# Nanobody mutations on a helical face of Fic

The nanobody covers a largely helical surface of Fic (filamentation induced by cAMP protein) from Actinomycetota, where aliphatic side chains lie among acidic residues and arginines. The target sequence may be one domain of the protein. All structures and binding effects here are computed, not measured.

Target: MSGLPLADFLLIAEAVIGVDSARLERLPGIARAESALAAPNAGFGDVELYPELHKKAAILCSRIVRNHPLPDGNKRVGYVCMIEFIRRNGAVGARREP

Starting nanobody: QVQLQESGGGLVQAGGSLRLSCTASGRTSSIKATGWFRQAPGKEREFVATVEWSGGSTDYADSVKGRFTISRDNAKNTVYLQMNSLKPEDTAVYYCAASRLYTPRMLELYSYWGQGTQVTVSS

Predicted structure:
């Protein structure tokens, strides 16, 4: 499953809190966002800690909220990221146009 | 600095068909998805359909699945919404919208909006 890139996290955050994504990228908390975004695909060797889509999405949201990478709006951004993560990975290969 | 221009709206009888077009101009290289939203009188704007610019992945609101088809003509920077089996409840202003994110359903994630085109379905 594809993770949510930092660039997309920043665009979601811009939409939610109204701060330009280039400014958000320079926040001191950005490393905490990167950590949260990596969490769904965490594992050791070939083993994933969270192999199921709904668990990955829940971990993504929970880590964004807990890591608090933004000065405000972390709950709303976490929720939107979770929904986008599910949409992107749940739709892959299904019901696609030829 | 992206402009979206809708066309194709109008009056149609129930059971009929209509094709909407949305042409993008300006700095379109950052756009990942184009979609349609609609707003009926007294209601909130709601998601209808979206298509990825690359790959062509689509998504539809449940209320239009099987009746509406979204498609894209890359050469013309144009997205189409083919609306078949139209019902009076499809009456709304239809807005084209573009996003820098792939296939979002939430209107907040769309950065650019057209002016809207009226679709009226009479019984």
């Amino acid at each position: 499953m594809s993770g949510l890139p930092l660039a997309d996290f920043l665009l979601i955050a811009e939409a939610v809190i109204g701060v330009d994504s280039a400014r958000l990228e320079r926040l001191p908390g950005i490393a905490r966002a990167e950590s949260a975004l990596a969490a769904p695909n965490a594992g050791f060797g070939d083993v994933e800690l969270y192999p199921e889509l709904h668990k990955k999405a829940a971990i993504l949201c929970s880590r964004i909220v807990r890591n608090h990478p933004l000065p405000d709006g972390n709950k709303r951004v976490g929720y939107v990221c979770m929904i986008e993560f599910i949409r992107r990975n749940g739709a892959v290969g299904a019901r696609r146009e030829p | 600095q992206v402009q979206l221009q809708e066309s194709g709206g109008g009056l149609v009888q129930a059971g009929g068909s209509l094709r909407l077009s949305c042409t993008a101009s300006g700095r379109t290289s950052s756009i990942k998805a184009t979609g349609w939203f609609r707003q009926a009188p007294g209601k909130e704007r709601e998601f209808v359909a979206t298509v990825e610019w690359s790959g062509g992945s689509t998504d539809y609101a449940d209320s239009v699945k099987g009746r509406f088809t979204i498609s894209r003509d890359n050469a013309k920077n144009t997205v189409y919404l083919q609306m078949n089996s139209l019902k009076p409840e499809d009456t709304a202003v239809y807005y084209c919208a573009a996003s820098r994110l792939y296939t979002p359903r939430m209107l907040e994630l769309y950065s650019y909006w057209g002016q809207g085109t009226q679709v009226t379905v009479s019984s």

Numbering is sequential along each chain and follows no antibody scheme. Mutations are always in the binder, and each design is compared with the working design, the best so far.

## CDR3 across the helices

Design 1 has alanine in place of Gly56 and glutamate in place of Asp59, both in CDR2, and isoleucine in place of Arg100 in CDR3. The predicted effect on binding is strongly negative. Gly56 has no steady contact and Asp59 only grazes target Arg87, but Arg100 lies against target Leu11 and forms a salt bridge with target Glu14. Isoleucine cannot supply that charge, although the variant has no reliable pose and the mutations cannot be judged separately.

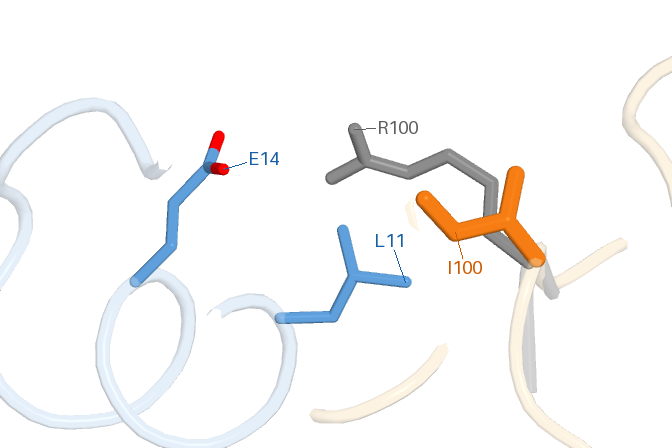
Isoleucine in place of Arg100, overlaid on the earlier pose near target Leu11 and Glu14, with the old side chain gray, the new one orange and target residues blue. In every panel, a dashed line is a polar contact in that particular model; the description keeps to bonds found in a majority of the models.

Design 2, with tryptophan in place of Met106 in CDR3, seems to hurt predicted binding. The flexible methionine rests on target Val80. A broad, rigid ring may fit poorly there, and the complex can no longer be placed with confidence.

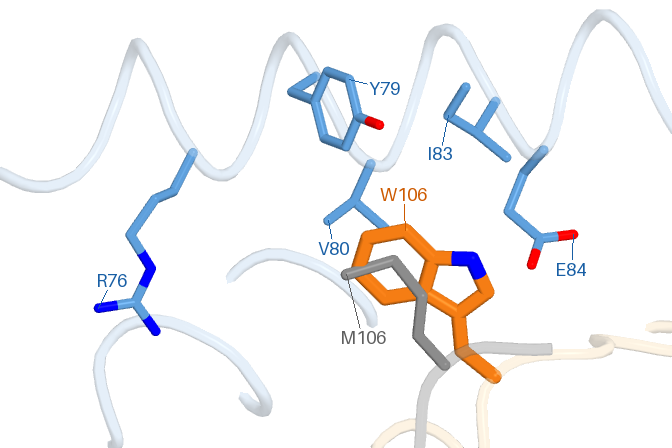
Tryptophan in place of Met106, with target Arg76, Tyr79, Val80, Ile83 and Glu84.

With isoleucine in place of Ser30 in CDR1 and glutamine in place of Glu108 in CDR3, the modelled grip of design 3 tightens. Position 30 makes no steady contact either way. Position 108 trades a salt bridge to target Arg76 for light contact with target Ala15, Val16 and Val80. A neutral residue may suit this nonpolar patch better, though neither mutation is tested alone. This becomes the working design.

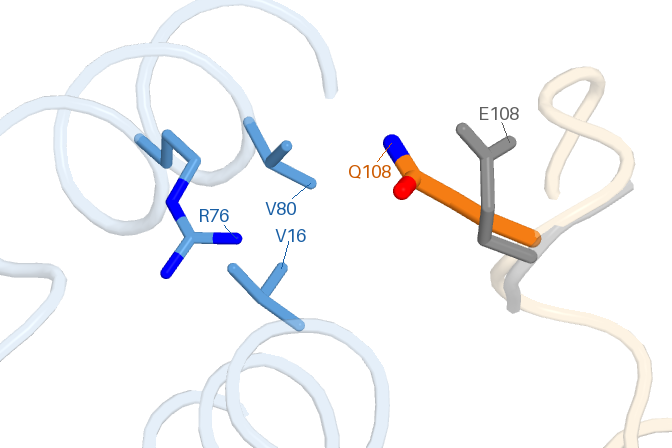
Glutamine in place of Glu108, with target Val16, Arg76 and Val80.

## Asp59 and residues 100 to 104

Design 4 carries leucine in place of Asp59 and serine in place of Arg100, and the computed effect is strongly negative. In the working design, Asp59 now forms a salt bridge with target Arg87, while Arg100 still pairs with target Glu14. Neither replacement is charged, and serine offers target Leu11 little surface. These losses may explain why no dependable pose emerges.

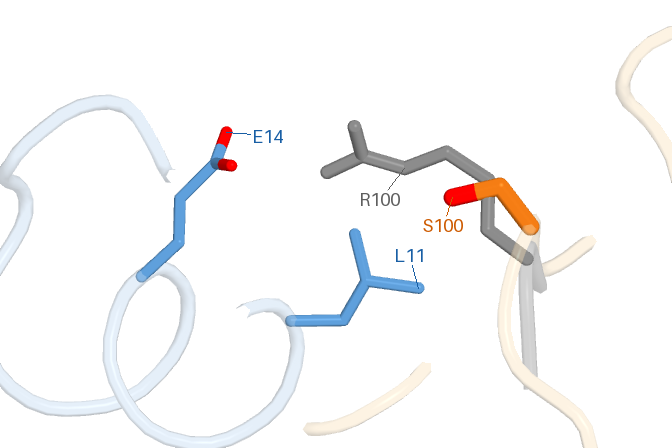
Serine in place of Arg100, overlaid on the earlier pose near target Leu11 and Glu14.

Design 5 combines asparagine in place of Asp59, serine in place of Arg100 and histidine in place of Leu101, and appears to hurt predicted binding badly. The same charges disappear, and a polar ring replaces the leucine lying against target Asp8 and Leu11. With the pose uncertain, histidine's own share is unknown.

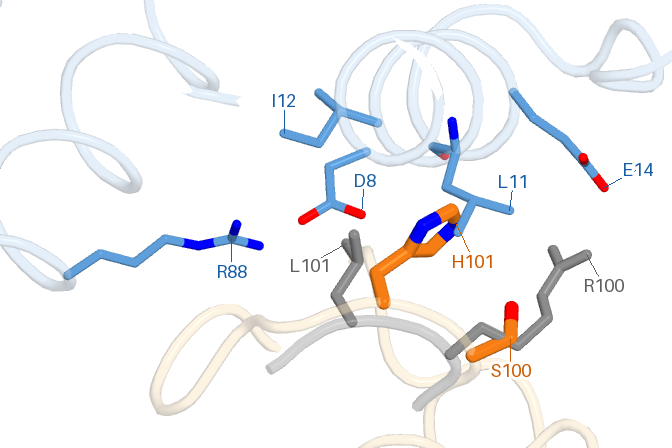
Histidine in place of Leu101 and serine in place of Arg100, overlaid on the earlier pose near target Asp8, Leu11, Ile12 and Glu14.

In design 6, with asparagine in place of Asp59, alanine in place of Leu101 and threonine in place of Tyr102, the predicted grip loosens sharply. Arg100 remains, but the charge facing target Arg87 and most of the leucine's packing surface are gone. Tyr102 hydrogen-bonds to that arginine through the backbone; the variant's pose is too uncertain to show whether threonine does likewise.

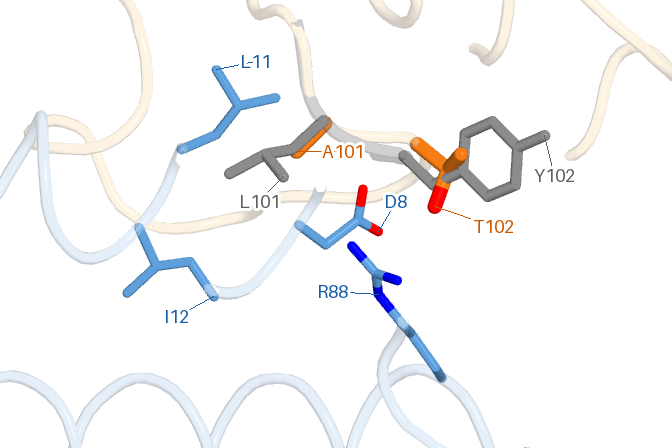
Alanine in place of Leu101 and threonine in place of Tyr102, overlaid on the earlier pose near target Asp8, Leu11, Ile12 and Arg88.

Design 7 has serine in place of Thr58, proline in place of Tyr102 and isoleucine in place of Pro104. The modelled effect is negative. Position 58 stays clear of the target. Pro102 meets target Arg88, but the backbone hydrogen bond to target Arg87 is lost. Ile104 brushes only that arginine, whereas Pro104 also brushes target Glu84, and binder Leu109 comes off the same glutamate. Moving a proline may reshape the loop unfavorably.

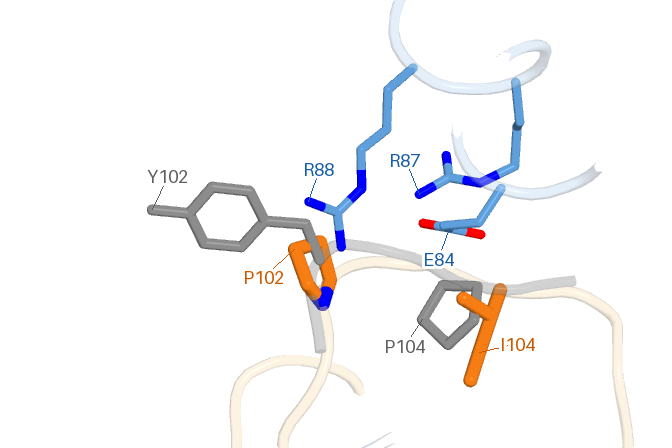
Proline in place of Tyr102 and isoleucine in place of Pro104, with target Glu84, Arg87 and Arg88.

Design 8, with only glycine in place of Arg100, seems very harmful to predicted binding and yields no trustworthy pose. This isolates position 100, but not the reason it matters: glycine removes both the packing on target Leu11 and the bridge to target Glu14, and also makes the backbone more flexible.

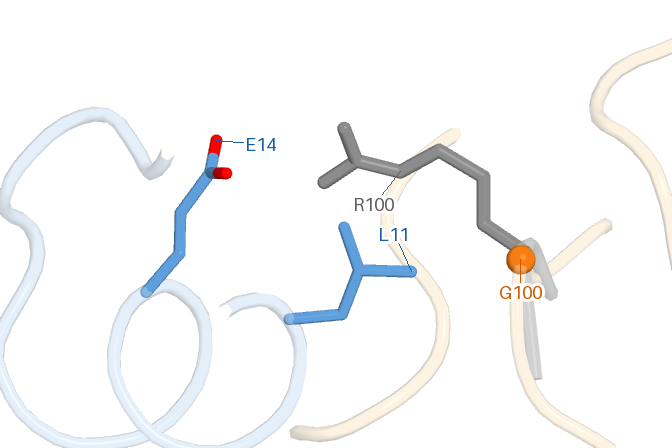
Glycine in place of Arg100, with target Leu11 and Glu14.

Given isoleucine in place of Thr58, threonine in place of Asp59 and isoleucine in place of Leu101, the computed grip of design 9 loosens. Thr58 has no steady contact to lose. Threonine cannot keep the salt bridge to target Arg87, and isoleucine, branching nearer the backbone, may fit target Asp8 and Leu11 less well. The unresolved pose leaves both explanations open.

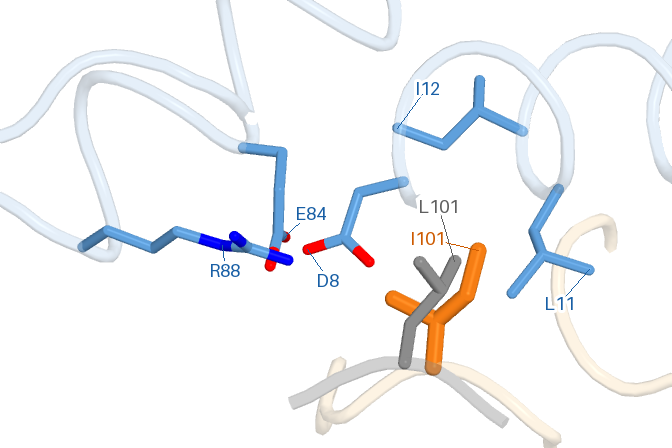
Isoleucine in place of Leu101, with target Asp8, Leu11, Ile12, Glu84 and Arg88.

## CDR1 and the later part of CDR3

Design 10 introduces valine in place of Ile31, isoleucine in place of Ala33 and phenylalanine in place of Gln108. The predicted effect is positive. The CDR1 positions make no steady contact before or after, while Phe108 packs against target Ala15, Val16 and Val80, which glutamine only skims. A ring plausibly suits this patch, though CDR1 may contribute indirectly.

The pose also shifts. Binder Glu52 gains a salt bridge to target Arg87, and Leu101 reaches target Ile12 and Glu84. Binder Thr103 loses its hydrogen bonds to target Arg87, and Arg100 its bridge to target Glu14, so that bridge appears dispensable in this pose. Design 10 becomes the working design.

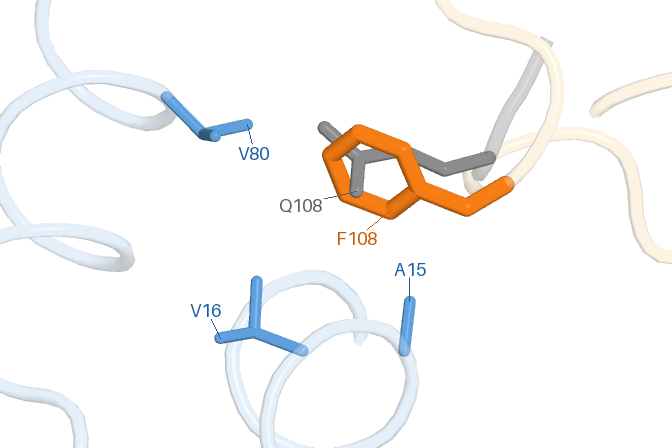
Phenylalanine in place of Gln108, with target Ala15, Val16 and Val80.

Design 11, with glycine in place of Arg105, seems to help predicted binding greatly. Neither residue makes steady contact here, so the benefit is probably indirect. Arg105 lies against target Arg87 in the starting design, and removing it may ease residual repulsion or let the loop settle. Binder Asp59 regains its bridge to that arginine and Tyr102 packs against it, although Phe108 leaves target Val80. This is the new working design.

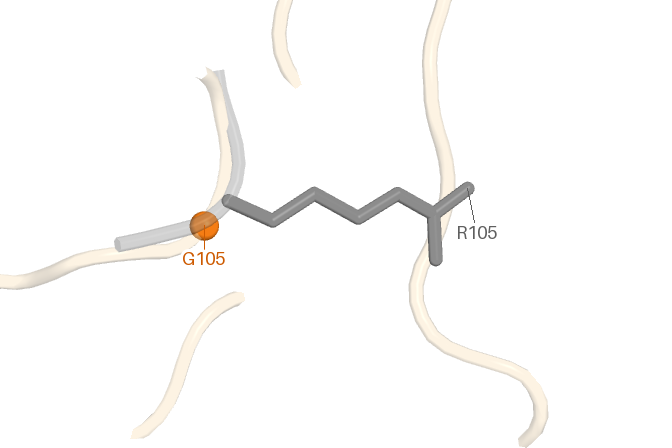
Glycine in place of Arg105, with no target residue near enough to be drawn.

## Around target Glu84 and Arg87

With glycine in place of Glu52 and glutamine in place of Leu101, the expected grip of design 12 loosens markedly. Glycine forfeits a salt bridge to target Arg87, and glutamine puts a polar amide where leucine nestles among target Asp8, Leu11, Ile12 and Glu84. Either could account for the lack of a credible pose.

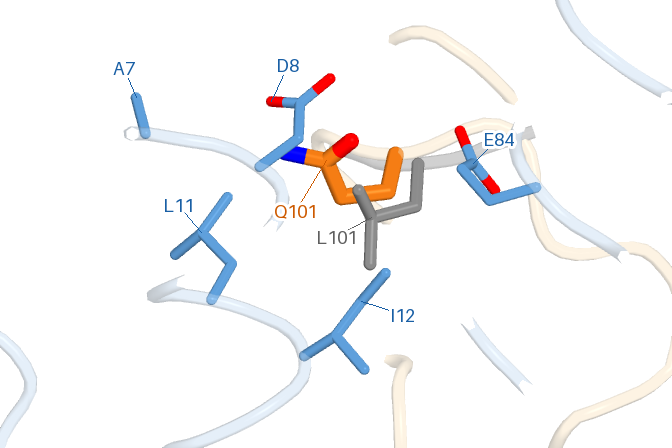
Glutamine in place of Leu101, overlaid on the earlier pose near target Asp8, Leu11, Ile12 and Glu84.

Design 13 has tryptophan in place of Asp59, tryptophan in place of Arg100 and aspartate in place of Phe108. The computed effect is strongly negative, with no reliable pose. Bulky rings replace a charge partner of target Arg87 and the flexible chain on target Leu11, while an acid replaces the ring on target Ala15 and Val16. Each is a plausible mismatch.

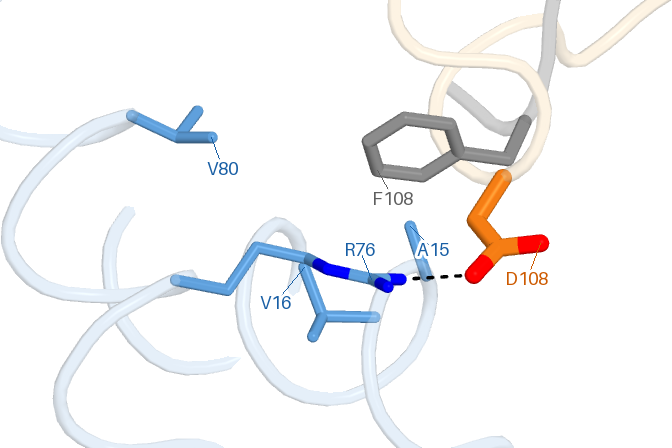
Aspartate in place of Phe108, with target Ala15, Val16, Arg76 and Val80.

Design 14, with lysine in place of Tyr102, appears to hurt predicted binding. Tyrosine lies across target Glu84, Arg87 and Arg88, with a backbone hydrogen bond to the glutamate. Lysine holds no steady contact, perhaps because it lacks the flat ring and is repelled by the arginines.

The pose shifts, separating binder Asp59, Leu101 and Thr103 from target Arg87, Glu84 and Ile83, respectively. Arg100 recovers its bridge to target Glu14, Gly105 makes a backbone hydrogen bond to target Glu84 and Met106 meets target Ile83, but these gains evidently do not compensate.

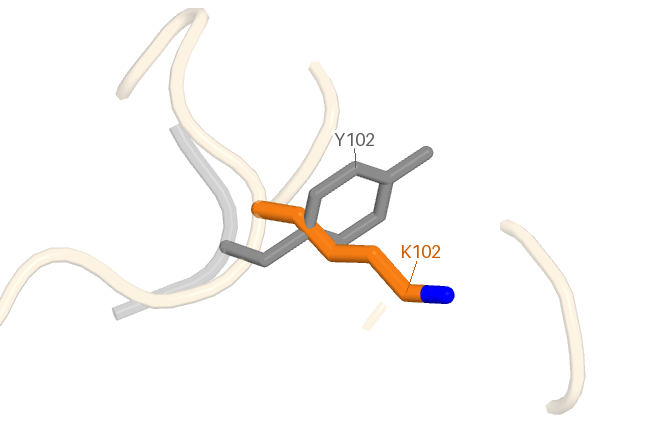
Lysine in place of Tyr102, with the old binder overlaid on the new pose and no target residue near enough to be drawn.

In design 15, with methionine in place of Ser54 and arginine in place of Pro104, the modelled grip loosens considerably. Position 54, in CDR2, stays out of steady contact. Arg104 packs against target Arg87 as proline does, but brings like charges together and gives up proline's rigidity, making it the likelier cause. Binder Tyr102 also loses its packing on target Glu84, and Thr103 on target Ile83.

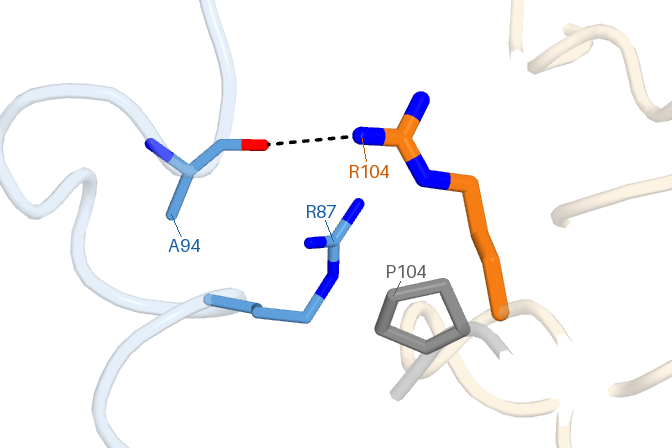
Arginine in place of Pro104, with target Arg87 and Ala94.

Design 16 has asparagine in place of Leu101 and glutamine in place of Tyr102, and the predicted effect is strongly negative. Polar amides replace the leucine on target Leu11 and Ile12 and the ring spanning target Glu84, Arg87 and Arg88. The pose becomes uncertain, probably because too much packing surface is lost.

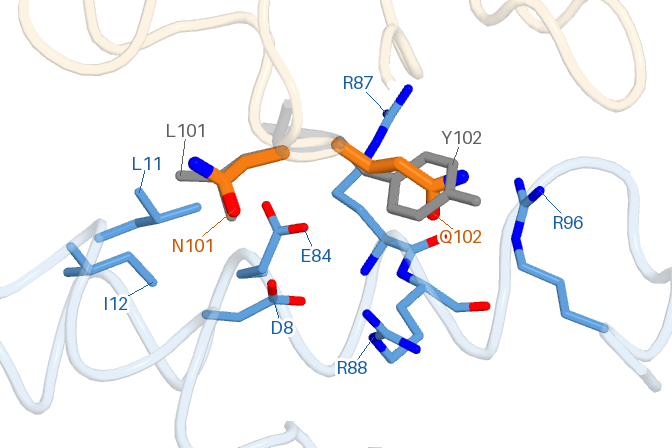
Asparagine in place of Leu101 and glutamine in place of Tyr102, overlaid on the earlier pose near target Leu11, Ile12, Glu84, Arg87 and Arg88.

## The whole interface

Design 11 is the best overall, with a confidently modelled interface and far better predicted binding than the start. It carries Ile30, Val31, Ile33, Gly105 and Phe108 as its changes.

Final nanobody: QVQLQESGGGLVQAGGSLRLSCTASGRTSIVKITGWFRQAPGKEREFVATVEWSGGSTDYADSVKGRFTISRDNAKNTVYLQMNSLKPEDTAVYYCAASRLYTPGMLFLYSYWGQGTQVTVSS

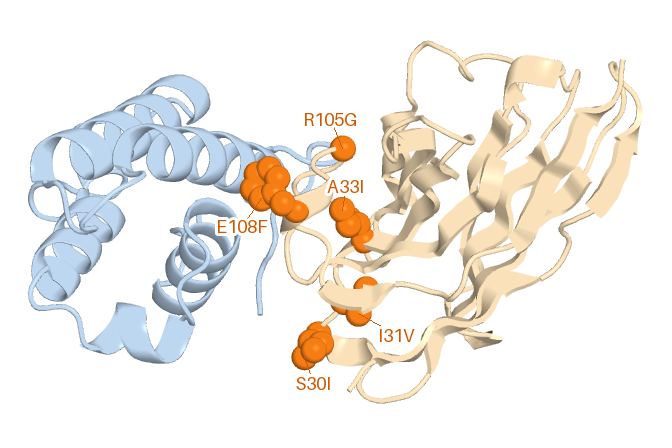
The final complex, with the target pale blue, the binder pale orange and side chains that differ from the start as orange spheres.

The predictions favor nonpolar packing from CDR3: Leu101 on target Leu11 and Ile12, Phe108 on target Ala15 and Val16, and Leu109 on target Val80. They favor keeping Arg100 against target Leu11, even without its salt bridge, and the Tyr102 ring across target Glu84, Arg87 and Arg88. Binder Thr103 adds packing on target Ile83 and hydrogen bonds to target Glu84.

Target Arg87 is best served in these models by the acidic binder residues Glu52 and Asp59, with Pro104 alongside and glycine at 105. The predictions disfavor positive charge at 102 and 105, and probably 104, as well as glycine at 100 and tryptophan at 106. Removing either CDR2 acid or making 101 small or polar also looks unfavorable, although those mutations appear only in combinations.